The target is a DUF2116 family Zn-ribbon domain-containing protein from Bacteroidota, possibly just one domain of it: MILKTNDMIHEDCMQCGARLLGRSDKKFCDDGCRNSYHNKRNSNASRVARPVHRNLRLNYTVLSEMIDSGHDQAVLEELTLYGFTEEYHTSSYVNDEGNLVKNVYDVQYRIVKKGRIQFRRISGKRKD

The starting nanobody, numbered sequentially rather than by an antibody scheme: EVQLVESGGGLVQAGGSLRLSCVASGIQVSLTRVAWYRQPPGNERDWVATIYLFGTKLADSVKGRFTVSRDNAKNTLYLQMNSLEPEDTATYYCWDELDQIWGQGTLVTVSS

Predicted complex (target, then binder):
Amino acid sequence: MILKTNDMIHEDCMQCGARLLGRSDKKFCDDGCRNSYHNKRNSNASRVARPVHRNLRLNYTVLSEMIDSGHDQAVLEELTLYGFTEEYHTSSYVNDEGNLVKNVYDVQYRIVKKGRIQFRRISGKRKD
Amino acid sequence: EVQLVESGGGLVQAGGSLRLSCVASGIQVSLTRVAWYRQPPGNERDWVATIYLFGTKLADSVKGRFTVSRDNAKNTLYLQMNSLEPEDTATYYCWDELDQIWGQGTLVTVSS
Repeated sequence: MILKTNDMIHEDCMQCGARLLGRSDKKFCDDGCRNSYHNKRNSNASRVARPVHRNLRLNYTVLSEMIDSGHDQAVLEELTLYGFTEEYHTSSYVNDEGNLVKNVYDVQYRIVKKGRIQFRRISGKRKD
Repeated sequence: EVQLVESGGGLVQAGGSLRLSCVASGIQVSLTRVAWYRQPPGNERDWVATIYLFGTKLADSVKGRFTVSRDNAKNTLYLQMNSLEPEDTATYYCWDELDQIWGQGTLVTVSS
């Protein structure tokens, strides 16, 4: 039984429906149609998790760019202007000093006094 | 729904310039990480440029010739391409890394 899926042999583009010319394993008219199909499928398949993944990626991006620019701390309110939301992390623990420490992938951060946030990369040392 | 639409492609002679646009909807471009990629005919998609929160980066092959910028009021990213060479011929895509969304692409052809 043949169903319309990514793995099916098609005479029509899986995205726009136009008749395909060329190889029997061709699925899309061009990369534009393939990109649109990819985008749609990713949105549907991860609807519940997508906001969580986006916020994790955003937090990781903000902190990573701060670290890569040579910073190890900031004012938390300034990071929230870039969309940083401290509750999105991949793990947390209480350290030997009793402080709550959070990780977003390989970046560790902690909220400290006066609304500041401290952060560092766990798995590597900064070069330069 | 997040969407990215590229435009500004076309045919241009070597040494010429083009400005590509990537108009976003469903998200503010200032709150995501957007990159430009290009795919030469018959080849893999190559990274071209990324706008980061604190700066921009460009591929070595385009440094000094291309610049990337953002207009938050128009919710648009730009790729300014100067001193174009035939090897810059490709379909150019924008990519929203945080939302995992590709644009549909705009074709740039550089003739000698």

All structures and binding effects here are computed, not observed.

## Position 99 in CDR3

Is the p.Asp99Tyr mutant predicted to bind worse than the starting design? Yes, far worse. The binder's Asp99 lies against the target's Arg54 and forms a salt bridge with it, whereas the mutant cannot be placed reliably on the target. Tyrosine is bulkier and uncharged, so the charge pair probably helps anchor this loop. The starting design remains the incumbent, the best so far.

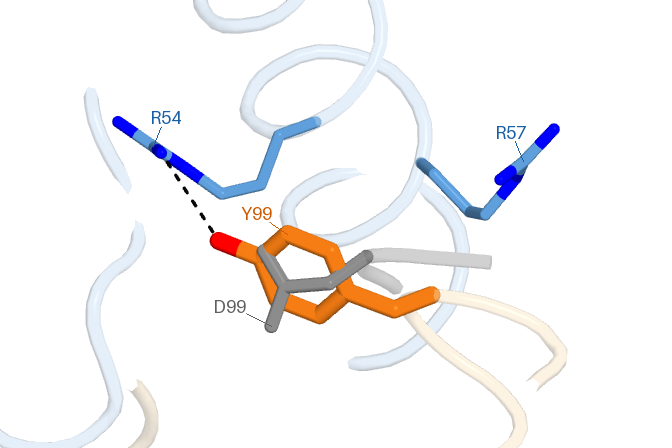
The p.Asp99Tyr site near target Arg54 and Arg57, with the old side chain gray, the new one orange and target residues blue. Only one of the repeated predictions is pictured each time, with dashes for its possible hydrogen bonds; the text goes by what most predictions agree on, which may be fewer bonds.

## Positions 33 and 52

Is predicted binding preserved in p.Arg33Thr + p.Tyr52Gly? Yes, essentially. In CDR1, Arg33 rests on target Thr61 and forms a salt bridge with Glu65, while Thr33 offers Glu65 a hydrogen bond. In CDR2, Tyr52 leans on the same glutamate, which Gly52 only grazes. Binder Phe54 gains contact with target Val62, and binder Leu31 loses its backbone hydrogen bond to target Arg54. These changes may offset each other, and the incumbent stays.

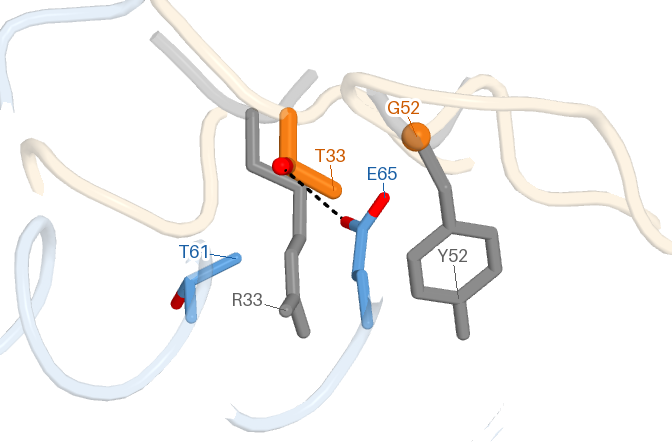
The p.Arg33Thr + p.Tyr52Gly sites with target Thr61 and Glu65.

## Position 52 in CDR2

Judge p.Tyr52Lys: does predicted binding drop? No, it climbs. Like the tyrosine, Lys52 lies against target Glu65. No salt bridge appears, but a flexible, positive side chain plausibly suits this acidic neighbor. Nearby, the binder's Leu31 reaches target Tyr82, Leu53 trades Tyr82 for Thr61, and Phe54 meets Val62, although Leu31 gives up its backbone bond to target Arg54. This mutant becomes the incumbent.

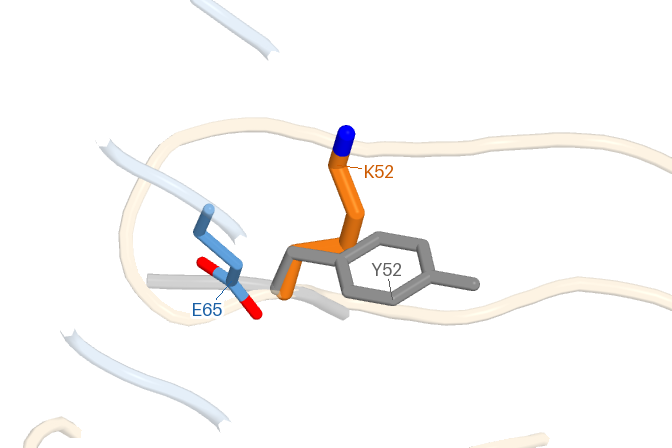
The p.Tyr52Lys mutation beside target Glu65.

## Position 30 in CDR1

Could you tell whether p.Ser30Leu loses or gains predicted affinity? It loses affinity. Ser30 only brushes target Tyr82, while Leu30 settles against it. The binder also gains contacts with target Arg54 and Thr61 through Ile27, Leu31 and Arg33. In CDR2, however, Leu53 leaves Thr61, and Phe54 loses both Val62 and its backbone hydrogen bond to Glu65. In this setting, the gains in CDR1 seem to come at CDR2's expense, and the mutation is dropped.

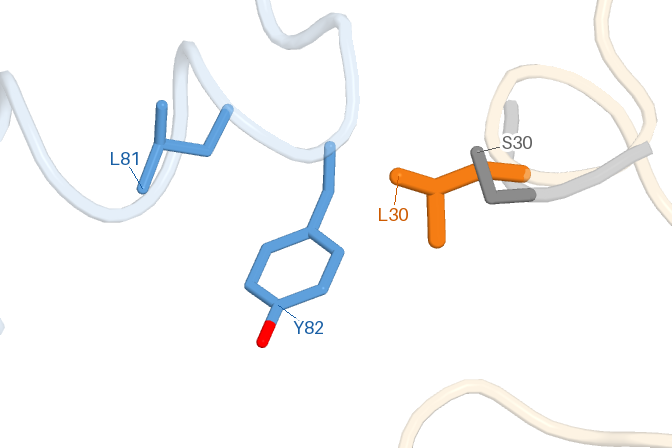
The p.Ser30Leu mutation near target Leu81 and Tyr82, with the old binder overlaid on the new pose.

## Position 53 in CDR2

Pick the word for the modelled binding of p.Leu53Val: stronger or weaker? Weaker. Leu53 spans target Thr61, Val62 and Glu65. Val53 keeps the Glu65 contact and the backbone hydrogen bond to it, and touches Tyr82, but misses Thr61 and Val62. The shorter side chain probably underfills this patch, even though binder Leu31 recovers its bond to target Arg54. Leucine stays.

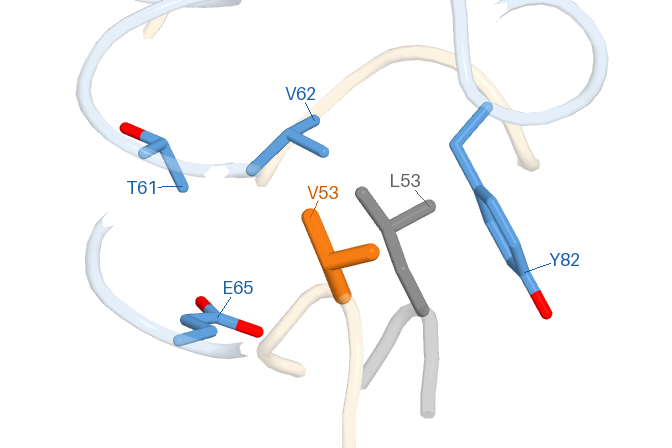
The p.Leu53Val mutation among target Thr61, Val62, Glu65 and Tyr82.

## Position 98 in CDR3

How does p.Leu98Pro affect predicted binding? Very negatively. Leu98 nestles against the target's helical Arg54, Arg57 and Leu58, with a backbone hydrogen bond to Arg57. With proline, no dependable pose emerges. Proline has less reach, lacks an amide hydrogen and constrains the backbone, any of which could unseat the loop. Leu98 is kept.

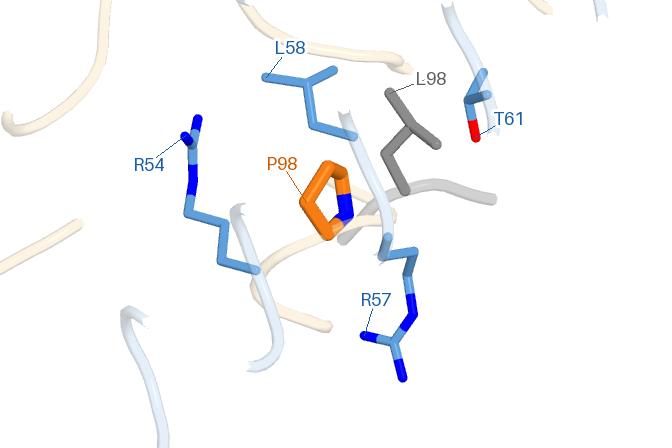
The p.Leu98Pro site near target Arg54, Arg57, Leu58 and Thr61.

## Positions 30 and 33

Is p.Ser30Met + p.Arg33Tyr expected to bind worse than the incumbent? Yes, worse. Met30 finds no lasting contact where serine grazed target Tyr82. Tyr33 rests on Thr61 and replaces the Glu65 salt bridge with a hydrogen bond. Binder Leu31 regains its backbone bond to target Arg54 but leaves Tyr82, and binder Phe54 leaves Val62. The lost charge pair and lost packing may both matter, but the mutations cannot be judged separately. Neither is kept.

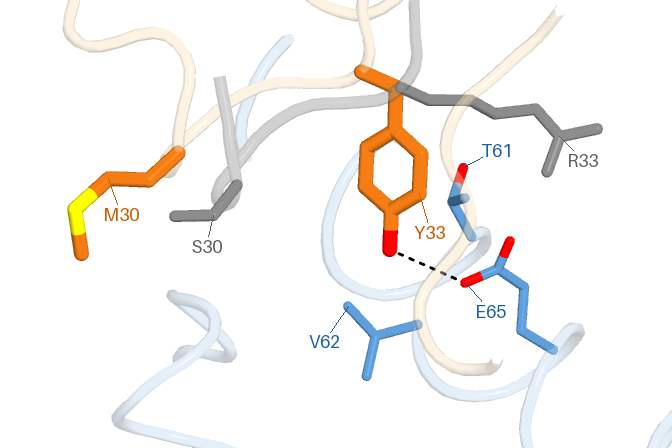
The p.Ser30Met + p.Arg33Tyr mutant with target Thr61, Val62 and Glu65.

## Position 33 in CDR1

Does p.Arg33Thr alone preserve predicted binding? No, it is reduced. The salt bridge to target Glu65 disappears, short Thr33 hardly reaches Thr61 or Glu65, and binder Leu31 slips off Tyr82. The same mutation was tolerated alongside Gly52, so the value of arginine seems to depend on its surroundings. The incumbent keeps Arg33.

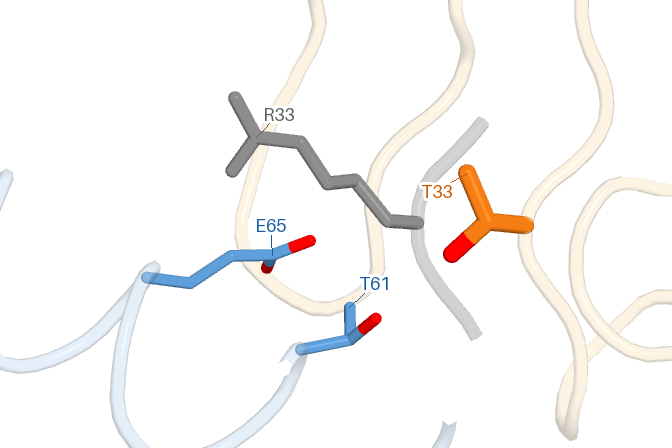
The p.Arg33Thr mutation beside target Thr61 and Glu65.

## Position 31 in CDR1

Judge p.Leu31His: does modelled binding fall? No, it rises. Leu31 simply rests on target Tyr82. His31 keeps that contact, extends to Gly83 in a target loop, hydrogen-bonds to the backbone of Leu81, and uses its own backbone to bond to target Arg54. A compact polar ring can both pack and hydrogen-bond, which likely suits this spot. Binder Arg33 and Leu53 also gain Thr61 and Tyr82 respectively, while Leu98 and Gln100 stop packing against target Arg57. The new incumbent carries His31 and Lys52.

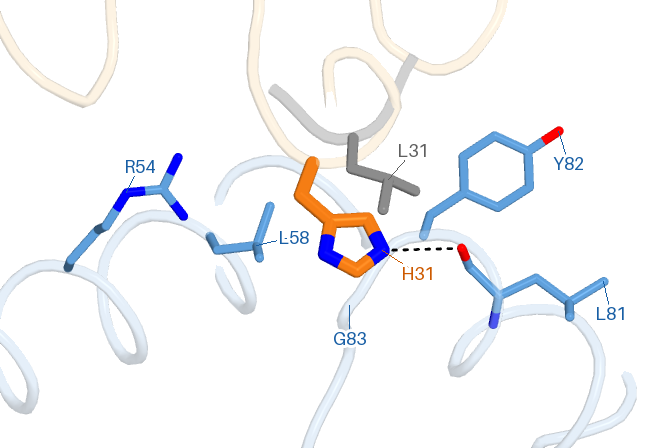
The p.Leu31His mutation with target Arg54, Leu58, Leu81, Tyr82 and Gly83.

## Positions 31 and 53

Would you say p.His31Trp + p.Leu53Asn loses or gains predicted affinity? It loses a great deal. His31 ties target Arg54 to the Leu81–Gly83 stretch, and Leu53 covers Thr61, Val62, Glu65 and Tyr82, but the mutant yields no trustworthy pose. Tryptophan may be too large for its site, or asparagine too polar for its own. The pair does not show which, and both are discarded.

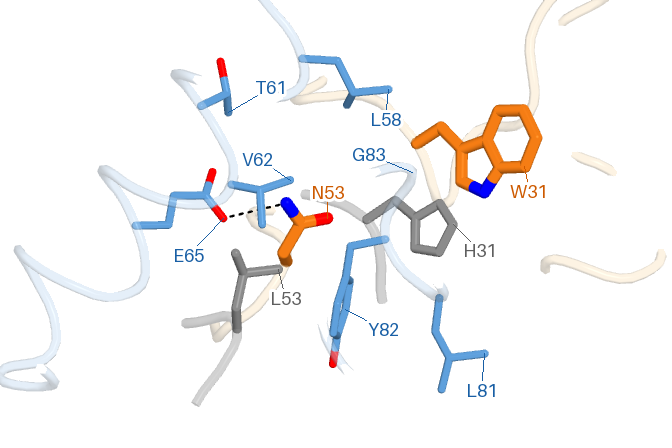
The p.His31Trp + p.Leu53Asn sites near target Thr61, Val62, Glu65, Leu81, Tyr82 and Gly83.

## Position 32 in CDR1

Is the computed binding of p.Thr32Ser stronger or weaker? Weaker. Thr32 only skims target Arg54, whereas Ser32 hydrogen-bonds to it, and binder Leu98 regains its packing against Arg57. These contacts do not explain the loss. Threonine's methyl group might help shape the loop, and Thr32 stays.

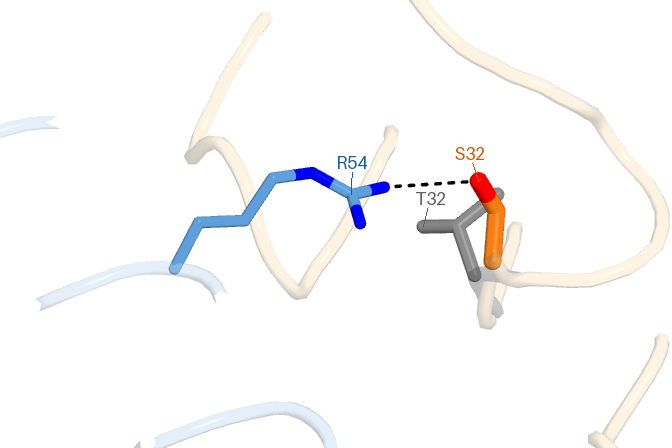
The p.Thr32Ser mutation beside target Arg54.

## Positions 30 and 53

How is predicted binding affected by p.Ser30Leu + p.Leu53Phe? Positively. Leu30 packs against target Leu81 and Tyr82, which serine scarcely reached. Phe53 retains leucine's contacts with Thr61, Val62, Glu65 and Tyr82, including the backbone bond to Glu65, and its ring may fill the space more fully. Unlike the earlier Leu30 mutant, this one costs CDR2 no contacts. His31 is also present now, so neither mutation can take sole credit. Both enter the incumbent.

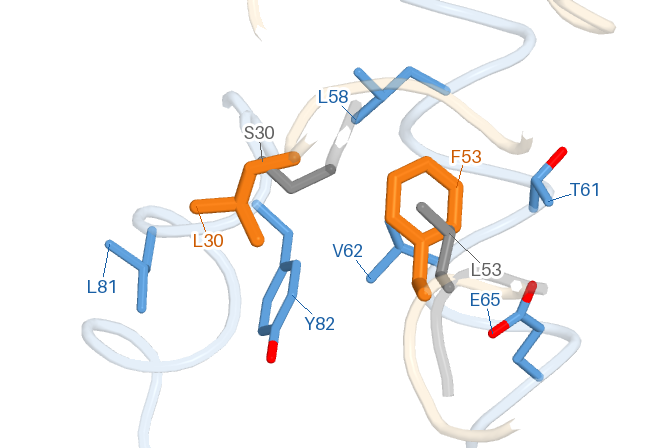
The p.Ser30Leu + p.Leu53Phe mutations with target Leu58, Thr61, Val62, Glu65, Leu81 and Tyr82.

## Position 28 in CDR1

Is p.Gln28Thr a worse binder than the incumbent in the prediction? No, they are comparable. Neither side chain makes lasting contact with the target, which probably explains the indifference. Binder Leu98 picks up packing against target Arg57 without evident benefit. Gln28 stays.

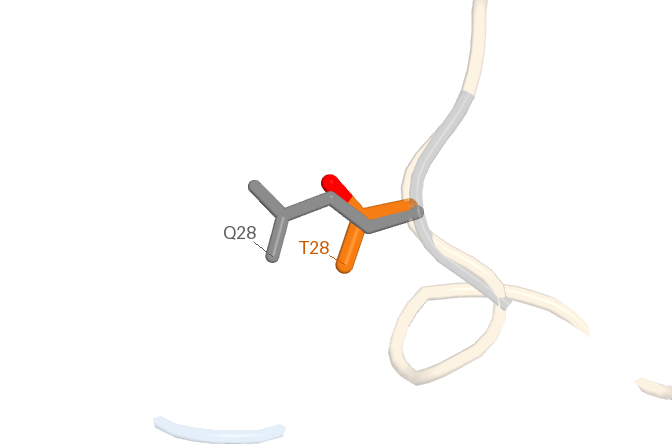
The p.Gln28Thr mutation, with no target residue close enough to draw.

## Position 27 in CDR1

Is modelled binding preserved in p.Ile27Leu? Yes, essentially. Ile27 just grazes target Arg54, and Leu27 has no consistent contact. Exchanging similar hydrophobic side chains at the rim appears to matter little, and the incumbent is unchanged.

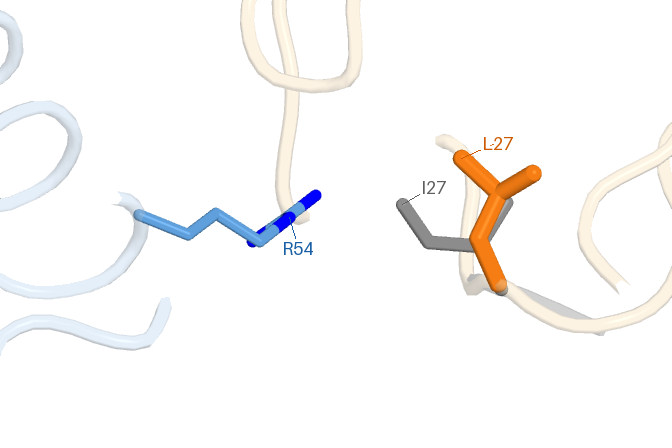
The p.Ile27Leu mutation near target Arg54.

## Positions 33 and 54

Judge p.Arg33Asn + p.Phe54Arg: does predicted binding drop? Yes, sharply. Asn33 exchanges the salt bridge to target Glu65 for a hydrogen bond. In CDR2, Phe54 lies on target Val62, Met66 and Tyr82, with a backbone bond to Glu65. Arginine in its place keeps Met66 and Tyr82 and forms a salt bridge with target Glu78, but loses Val62 and the backbone bond. A charged group may suit this hydrophobic patch poorly, though Asn33 could share the blame. Neither mutation is kept.

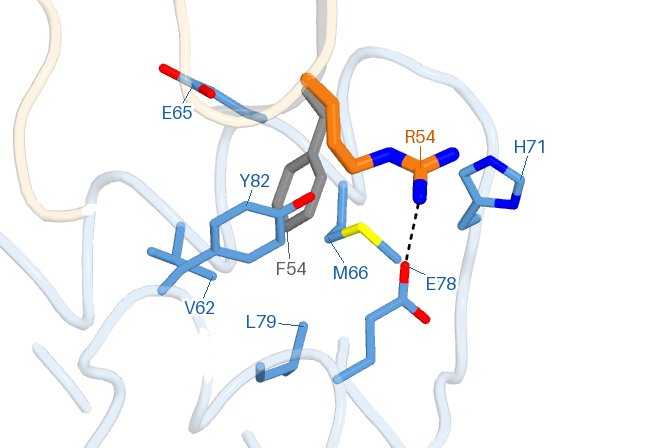
The p.Phe54Arg mutation with target Val62, Glu65, Met66, Glu78 and Tyr82.

## Position 33 in the current incumbent

Can you tell whether p.Arg33Thr loses or gains predicted affinity in this setting? Neither. Again the salt bridge to target Glu65 goes, and Thr33 only brushes Thr61 and Glu65. Binder Leu98 gains packing against Arg57, while His31 leaves Gly83. The same mutation hurt before Leu30, His31 and Phe53 arrived, so their contacts may make the salt bridge less necessary. With nothing gained, Arg33 stays.

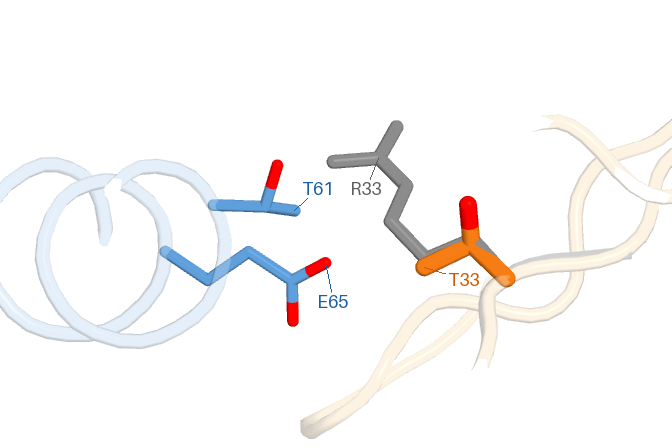
The p.Arg33Thr mutation near target Thr61 and Glu65, with the old binder overlaid on the new pose.

## The ring at position 53

Which word fits the predicted binding of p.Phe53Trp: stronger or weaker? Weaker. Trp53 touches the same target residues as phenylalanine (Thr61, Val62, Glu65 and Tyr82) and keeps the backbone bond to Glu65. Its neighbor Phe54, however, loses Val62, which suggests that the larger ring crowds the site. Phe53 is retained.

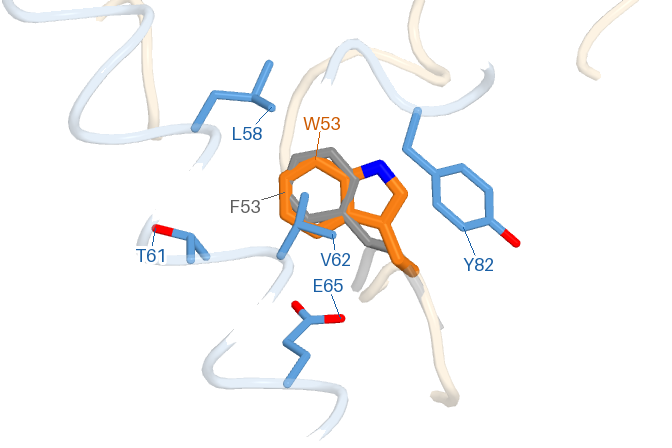
The p.Phe53Trp mutation with target Leu58, Thr61, Val62, Glu65 and Tyr82.

## What this target asks of a binder

The best design carries p.Ser30Leu + p.Leu31His + p.Tyr52Lys + p.Leu53Phe. It is predicted to bind far better than the start, though its modelled interface is only moderately certain.

Its sequence is: EVQLVESGGGLVQAGGSLRLSCVASGIQVLHTRVAWYRQPPGNERDWVATIKFFGTKLADSVKGRFTVSRDNAKNTLYLQMNSLEPEDTATYYCWDELDQIWGQGTLVTVSS

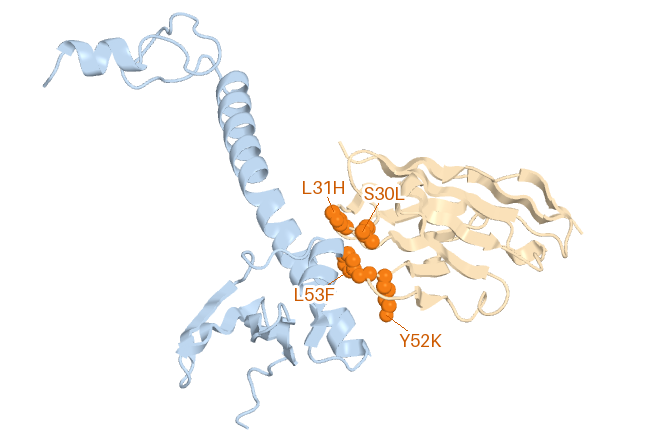
The final complex, with the target pale blue, the binder pale orange and the side chains that differ from the start as orange spheres.

The predictions favor hydrophobic cover for the target's largely helical site. Binder Phe53 and Phe54 together span target Thr61, Val62, Met66 and Tyr82, and both bond to Glu65 through their backbones. Position 53 seems to need intermediate bulk, since valine falls short of leucine and tryptophan of phenylalanine. In CDR1, histidine at 31 supplies packing and hydrogen bonds around target Leu81–Gly83. Leucine at 30 is favored only in the company of His31 and Phe53.

The predictions also favor complementary charges: binder Asp99 against target Arg54, and Lys52 and Arg33 beside target Glu65, although Arg33 is replaceable in some settings. Leu98 holds CDR3 against target Arg54, Arg57 and Leu58. Binder positions 27 and 28 tolerate the modest changes tried.

The models argue against proline at 98, tyrosine at 99 and serine at 32, and against pairing Trp31 with Asn53 or Asn33 with arginine at binder position 54. They favor keeping the CDR2 packing and the CDR3 anchor intact over adding an isolated hydrogen bond or salt bridge.